Minibinder mutants against a pyridoxamine 5'-phosphate oxidase family protein from the Rhizobium/Agrobacterium group

Target sequence: MTSAECIAFLSRMSFGHLACIDHDRPYVVPIHFVFHEGGVYSFSMMGAKIENMRLNPHVCLQVDEVKNTSTWTSVILHGLYQELEDNEQWQSERIYAWSLIQKHPNWWEPGGSTIHPHENGTDSTKPIFFSIQKESLTGRKAVQREDFVR

Starting binder: QFEEFLKEFLEEFRRAAREFEDNPKAFLAAMGKLMNEFLEEFFYYEDGGDYEYFQKEAKKFFEKFDKIFERFERALRRLAQ

Predicted structure:
Amino acid sequence: MTSAECIAFLSRMSFGHLACIDHDRPYVVPIHFVFHEGGVYSFSMMGAKIENMRLNPHVCLQVDEVKNTSTWTSVILHGLYQELEDNEQWQSERIYAWSLIQKHPNWWEPGGSTIHPHENGTDSTKPIFFSIQKESLTGRKAVQREDFVR
Amino acid sequence: QFEEFLKEFLEEFRRAAREFEDNPKAFLAAMGKLMNEFLEEFFYYEDGGDYEYFQKEAKKFFEKFDKIFERFERALRRLAQ
Repeated sequence: MTSAECIAFLSRMSFGHLACIDHDRPYVVPIHFVFHEGGVYSFSMMGAKIENMRLNPHVCLQVDEVKNTSTWTSVILHGLYQELEDNEQWQSERIYAWSLIQKHPNWWEPGGSTIHPHENGTDSTKPIFFSIQKESLTGRKAVQREDFVR
Repeated sequence: QFEEFLKEFLEEFRRAAREFEDNPKAFLAAMGKLMNEFLEEFFYYEDGGDYEYFQKEAKKFFEKFDKIFERFERALRRLAQ
């Protein structure tokens, strides 16, 4: 896939898998995201992926669209985690990220209702907004033989 | 109460948005504060009693809010650089 095809694919998708480094091991979880003008934007409650990305910002977002084992599209974005903190440096990009994310229907339910952090009650309701600054894009497609005329 | 919370936020947002045209630094400060206060309380209401009512009102609100926010999207992008 060309770079333009990868960008077009990411621009219409909103769900994928984010890989980060947990010390010496890969750690992969589902995320909802927005890809807009070369950037990935998302939010999360505090958890293992945030802790991992704070320590090592090198991440990989994998996004696919699968009809069956013979017909699919897969794109990989390698990039750098950037937390959008509530301070003068990051406040405007933090607000911008929310402006993109809130356009998604039911944006408050990323990955379902089981990720709501209600155990602590006081600080568990503060979402962490972040971006992934794109370093590279690669993509692959598989097509069924019937779409391939000799 | 949830509907009133949403209405109050929308009024505060519109007030901050008017300041954006004349004072972008004041808008960013107001929006940052409003965003944090809103999100904390919004997720608190999500955990409250009637989830179907919450979902219905939240969907209606964000359809309206998105139209208002679009006005400032490009300006916010420039300020984020």

All structures and binding changes here are computed predictions, and none is a laboratory measurement.

Mutant 1. Swapping in E40S+L76A is predicted to leave a weaker binder. Leu76, on the binder's third helix, lies against target Ile95 and Tyr96, whereas alanine only grazes target Ser92. Position 40, on the second helix, stays at the fringe near target Thr125. Lost hydrophobic cover over Ile95 and Tyr96 is a plausible cause, although the two mutations are not separated. The starting design remains the running best.

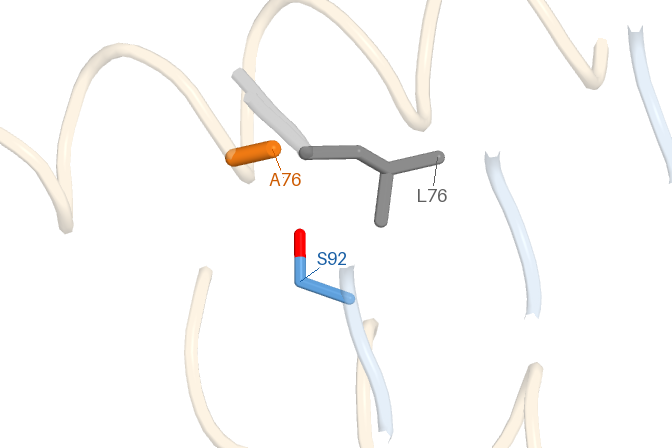
L76A near target Ser92, with the old binder laid onto the new pose, the old side chain gray, the new one orange and target residues blue. These views use one predicted model apiece and draw its polar contacts as dashes; the text counts only contacts that most of the models share.

Mutant 2. For F9Y+F42T, the computed verdict is strongly destabilizing for binding. Binder Phe9, on the first helix, normally touches target Trp98, and Phe42, on the second, meets target Trp107 and Trp108. No reliable pose emerges, so the new contacts cannot be read. Both mutations add polarity beside tryptophans, and threonine also removes a ring and suits helices poorly, so either could be responsible. The pair is dropped.

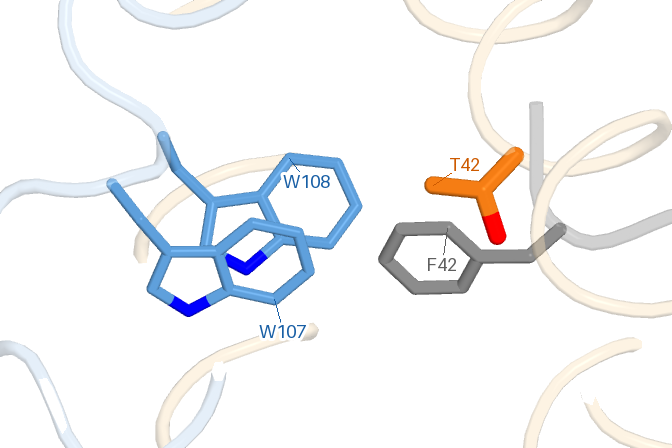
F42T with target Trp107 and Trp108.

Mutant 3. In this binder, E73Y+L76H boosts predicted binding. On the third helix, Glu73 gives up a salt bridge to target Lys103, and the tyrosine settles against target Ile95, Tyr96 and Ser99. His76 makes no consistent contact in this model, so the ring at 73 appears to take over the patch that Leu76 covered. That would fit mutant 1, where the leucine goes without such a replacement, but neither mutation is tested alone. The pair becomes the running best.

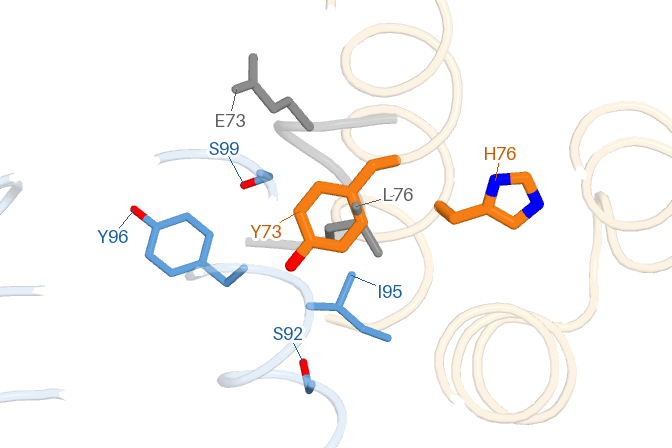
E73Y+L76H with target Ser92, Ile95, Tyr96 and Ser99, the old binder laid onto the new pose.

Mutant 4. Y51L+A58V is expected to weaken binding greatly. Both sites are on the binder's third helix, where Tyr51 hydrogen-bonds to target Glu109 and Ala58 sits against target Trp108. Leu51 has no stable partner, and Val58 only brushes target Gln102. The pose shifts, and binder Phe43 and Phe54 also come off Trp108. A lost polar anchor, crowding by the branched valine, or both could explain this. Neither mutation is kept.

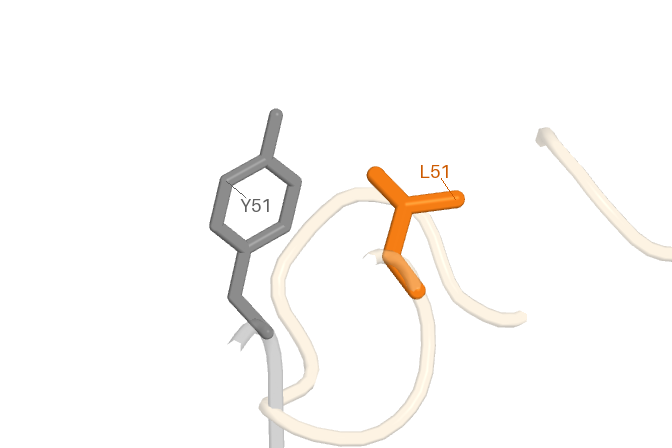
Y51L, with the old binder laid onto the new pose and no target residue near enough to draw.

Mutant 5. Introducing G32Y+E40Q gives a much weaker predicted binder. These second-helix positions make only glancing contacts beforehand, Gly32 with target Ile95 and Glu40 with target Thr125. The mutant cannot be placed on the target with confidence. Glutamine is a modest change, so the likelier problem is a bulky tyrosine where glycine allowed a close approach, though this is only an inference. The running best is unchanged.

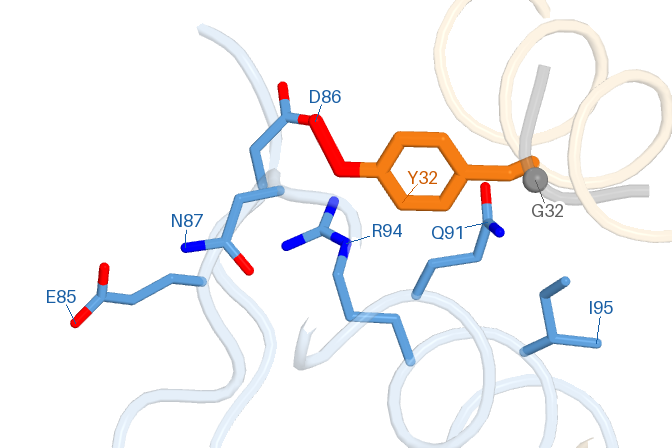
G32Y with target Glu85, Asp86, Asn87, Gln91, Arg94 and Ile95.

Mutant 6. F38I+E70P comes out as strongly destabilizing for the modelled complex. On the binder's second helix, Ile38 keeps the contact that phenylalanine had with target Trp98. On the third, Pro70 forfeits a salt bridge to target Lys103, while binder Phe43 and Phe62 lose target Trp108. Proline lacks the backbone NH that a helix needs, so distortion of the third helix is a reasonable suspect, without clearing F38I. Both are discarded.

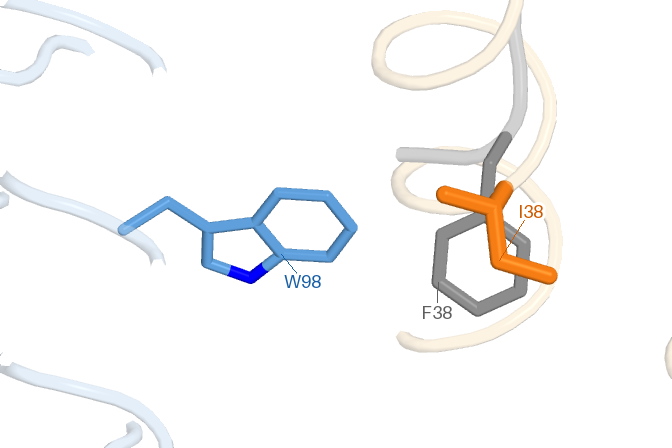
F38I beside target Trp98.

Mutant 7. L28I strengthens predicted binding. Leu28, on the binder's second helix, only skims target Gln91, Ser92 and Ile95, whereas isoleucine rests firmly on Gln91 and Ser92. Binder Phe72 also gains target Ser92 and Ile95, and binder Gln55 trades its hydrogen bond from target Glu109 to Asn106. The salt bridges from binder Asp66 and Glu70 to target Lys103 disappear. Branching nearer the backbone seems to fit this end of the target helix better. L28I joins E73Y+L76H in the running best.

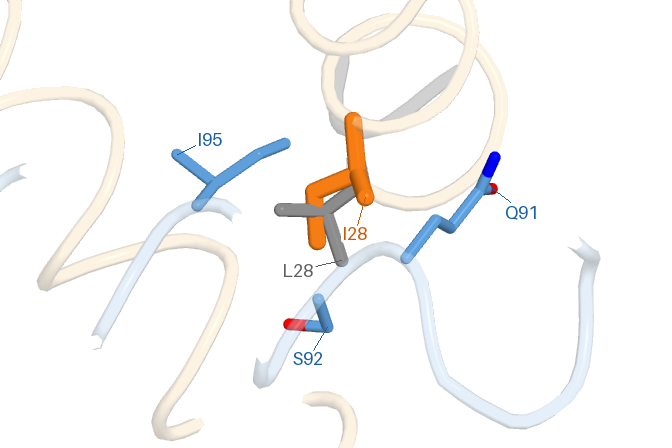
L28I with target Gln91, Ser92 and Ile95.

Mutant 8. F13I is expected to leave binding about as it is. Phe13 reaches target Trp98 from the binder's first helix, and isoleucine does not hold that contact. Binder Phe9 moves onto Trp98 in the same model, which may compensate and suggests that the first helix has more than one way to cover this tryptophan. With no clear gain, Phe13 stays.

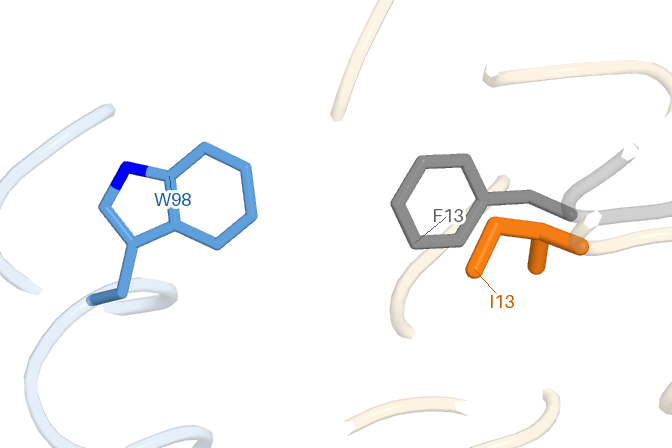
F13I beside target Trp98.

Mutant 9. Swapping in F65Y makes for a far weaker binder in the prediction. Phe65, on the third helix, lies against target Trp98, but tyrosine finds no lasting contact. Binder Phe13 also loses Trp98, and binder Leu39 loses both Trp98 and Trp107. The only addition is a hydroxyl, which is probably hard to accommodate in this nonpolar cluster without a hydrogen-bond partner. Phe65 is retained.

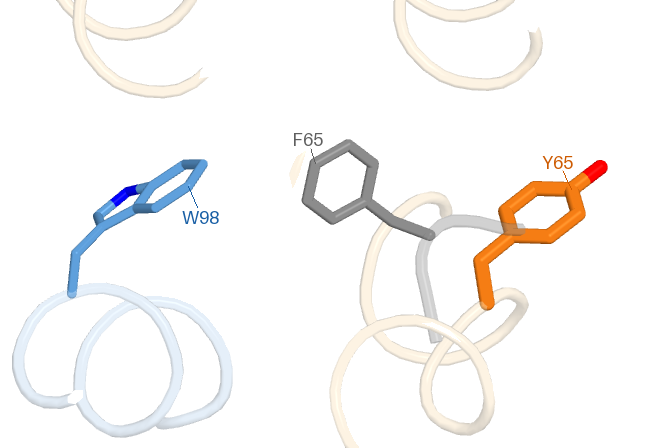
F65Y beside target Trp98.

Mutant 10. The computed verdict on M35F+F54L is a large loss of binding. On the binder's second helix, Phe35 touches the same target residues as methionine: Arg94, Ile95, Trp98 and Phe129. On the third, Leu54 no longer holds target Trp108 as phenylalanine did. The pose moves, separating binder Met31 from target Ile95 and binder Leu39 from target Trp107. This mutant alone cannot divide the blame between a stiffer residue at 35 and a smaller one at 54. It is set aside.

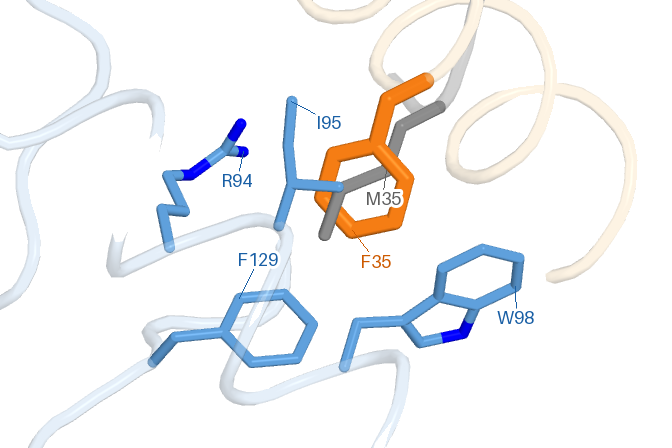
M35F with target Arg94, Ile95, Trp98 and Phe129.

Mutant 11. In this binder, Y51F sharply reduces predicted binding. In the running best, Tyr51 both lies against and hydrogen-bonds to the target loop residues Trp108 and Glu109. Phenylalanine keeps the packing but neither bond, and binder Phe13 and Leu39 slip off target Trp98. This isolates the hydroxyl, which appears to help fix the binder against the loop. The leucine in mutant 4 lacks it too. Tyr51 stays.

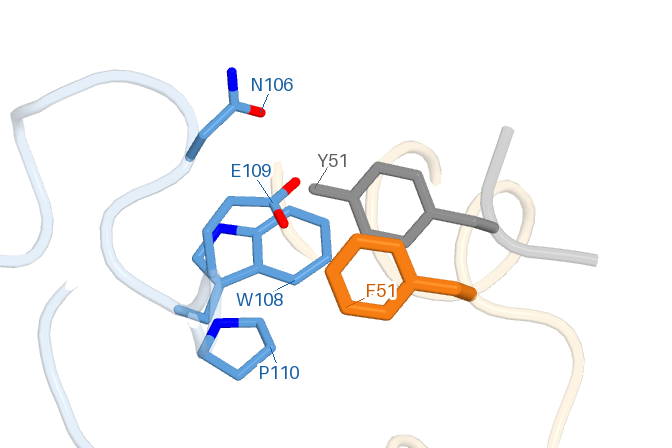
Y51F with target Asn106, Trp108, Glu109 and Pro110.

Mutant 12. M35F on its own is expected to weaken binding greatly. The ring keeps target Ile95 and Trp98 but loses Arg94 and Phe129, and binder Met31 again comes away from Ile95. Flexible methionine seems to follow the shape of this site in a way that a rigid ring cannot. M35F could therefore account for the result of mutant 10, leaving the effect of F54L unknown. Met35 is kept.

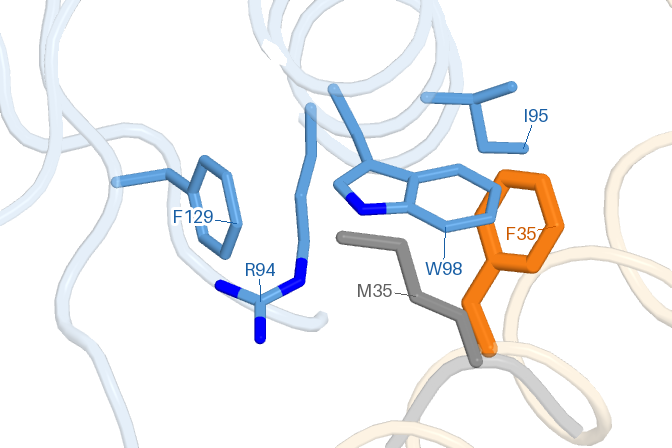
M35F as a single mutation, with target Arg94, Ile95, Trp98 and Phe129.

Mutant 13. Substituting F69L leaves a roughly equal predicted binder. Phe69, on the third helix, spans target Trp98, Ser99 and Gln102, and leucine keeps the last two. Binder Phe65 and Asp66 pick up contacts with Gln102, which may offset the loss. A ring seems optional here, but the mutation offers no clear advantage and is not carried forward.

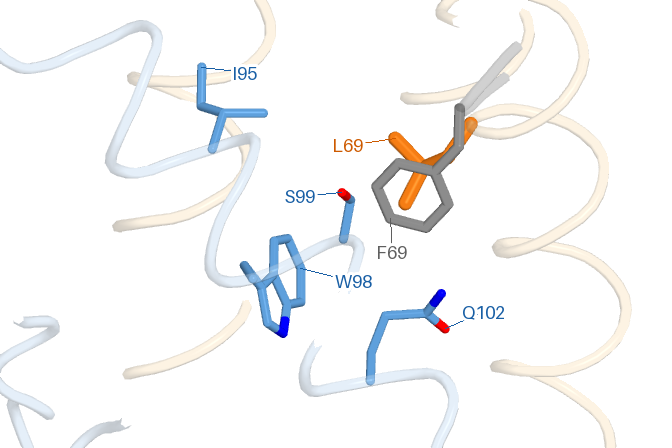
F69L with target Ile95, Trp98, Ser99 and Gln102.

Mutant 14. F43Y+E46N is computed to be destabilizing for binding. Binder Phe43, on the second helix, nestles among the target's own Phe43, Met45, Trp107, Trp108 and Pro127. Tyrosine keeps the first two and reaches target Ile115, but leaves both tryptophans and the proline. Binder Asn46 only grazes Trp108, which glutamate lay against. The hydroxyl may steer the ring out of its nonpolar site, though E46N could contribute. The pair is dropped.

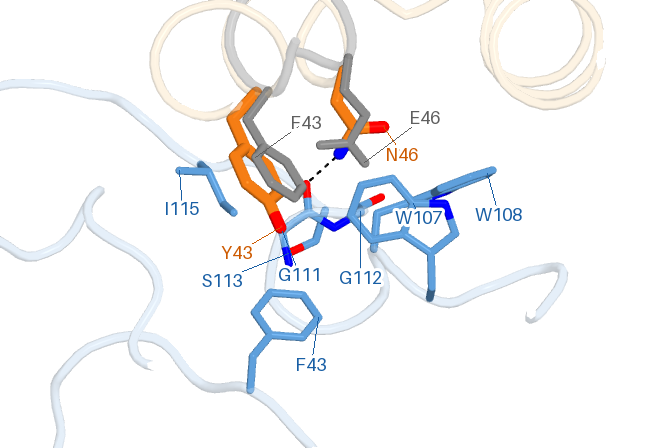
F43Y+E46N with target Phe43, Trp107, Trp108, Gly111, Gly112, Ser113 and Ile115.

Mutant 15. E46A does not appreciably alter predicted binding. Binder Glu46, on the second helix, rests against target Trp108, and alanine gives up that contact with no other change noted. The glutamate thus seems to contribute little, which points toward F43Y as the main problem in mutant 14, although asparagine itself is not tested alone. The running best keeps Glu46.

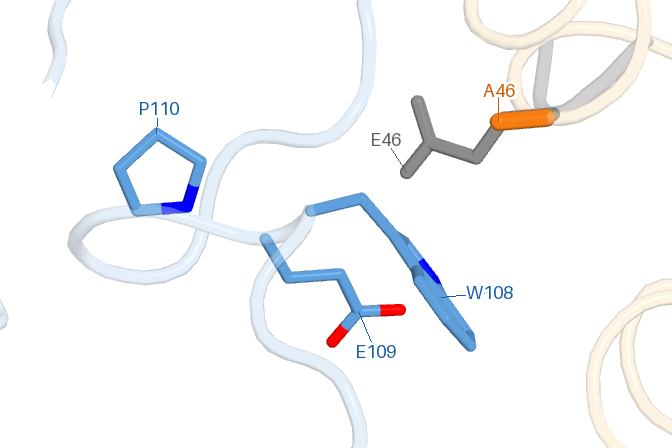
E46A with target Trp108, Glu109 and Pro110.

Mutant 16. F72I is expected to weaken binding. From the binder's third helix, Phe72 covers target Ser92, Ile95 and Tyr96, while isoleucine touches Ile95 and Ser99. Neighboring binder Tyr73 loses its hydrogen bond to Ser99, and new contacts between binder His76 and target Glu93 apparently do not compensate. The broad ring probably bridges these turns of the target helix better than a compact side chain. Phe72 stays.

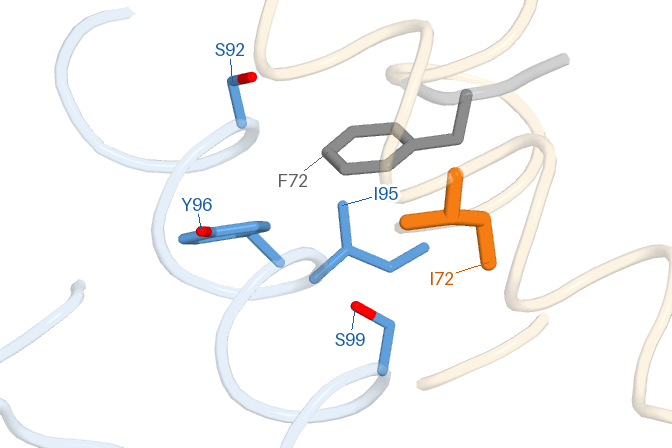
F72I with target Ser92, Ile95, Tyr96 and Ser99.

Mutant 17. Swapping in I28A leaves a much weaker binder, by prediction. The close fit of binder Ile28 on target Gln91 and Ser92 gives way to faint contacts with those residues and Ile95. Binder Phe72 also loses Ser92, reversing a gain from mutant 7. Taken together, leucine, isoleucine and alanine suggest that this site needs both nonpolar bulk and a suitable shape. Ile28 is retained.

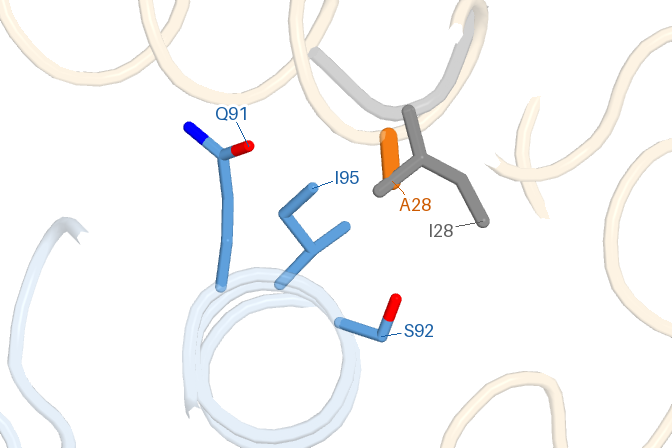
I28A with target Gln91, Ser92 and Ile95.

Mutant 18. L39F+F65L is computed to be about neutral for binding. On the binder's second helix, Phe39 keeps the leucine's contacts with target Trp98, Trp107, Pro127 and Phe129. On the third, Leu65 stays on Trp98. Binder Phe42 and Phe43 lose Trp107 and Tyr51 loses its bond to Trp108, while binder Gln55 and Asp66 gain hydrogen bonds to target Glu109 and Gln102. One side chain grows as the other shrinks, so they may compensate. Compared with mutant 9, this suggests that staying nonpolar matters more at 65 than keeping a ring. The pair is not adopted.

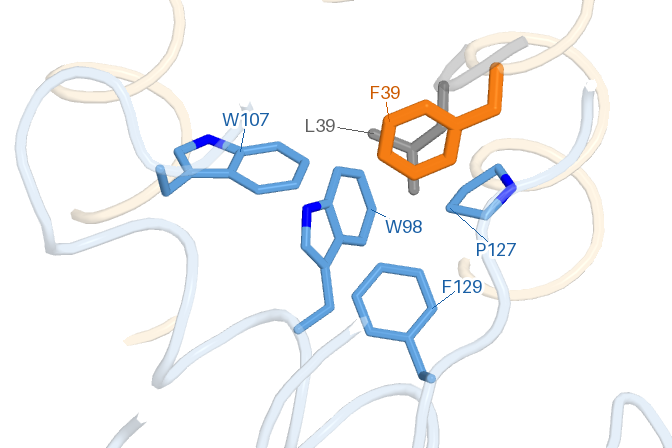
L39F with target Trp98, Trp107, Pro127 and Phe129.

The best design overall is mutant 7, carrying L28I+E73Y+L76H. It is predicted to bind better than the start, and its modelled interface is confident. In that model, binder Tyr73 hydrogen-bonds to target Ser99 and binder His76 to target Ser92.

Final binder: QFEEFLKEFLEEFRRAAREFEDNPKAFIAAMGKLMNEFLEEFFYYEDGGDYEYFQKEAKKFFEKFDKIFERFYRAHRRLAQ

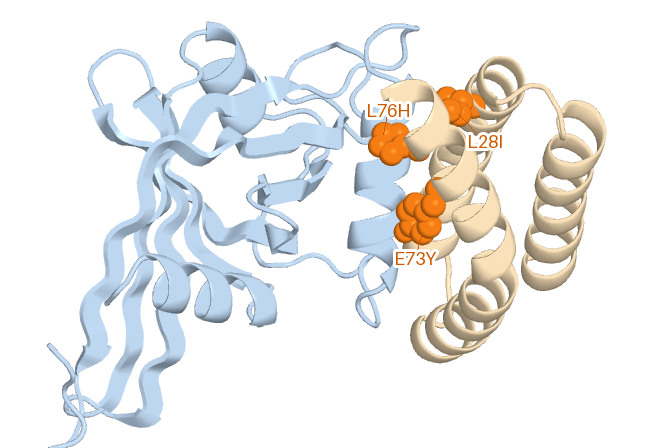
The final complex, with the target pale blue, the binder pale orange and the side chains that differ from the start as orange spheres.

The predictions favor a closely fitted, mostly nonpolar surface over two parts of this target. Along the target helix bearing Ser92, Ile95, Tyr96 and Trp98, they favor a binder with isoleucine at 28, flexible methionine at 35, phenylalanine at 72 and a nonpolar residue at 65, together with the Tyr73 and His76 pair. Around the target loop bearing Trp107, Trp108 and Glu109, they favor phenylalanine at binder position 43 and a hydrogen-bonding tyrosine at 51. Binder Phe42, Phe54, Ala58 and Phe62 also line this loop, though none is tested alone. Binder positions 13, 46 and 69 tolerate the smaller residues tried, and salt bridges to target Lys103 appear dispensable.

The predictions argue against adding a hydroxyl at binder position 65, removing the one at 51, placing a rigid ring at 35, or shrinking 28 or 72. On the less certain evidence of paired mutations, they also disfavor polar groups at 42 and 43, bulk at 32 and 58, and proline within the third helix.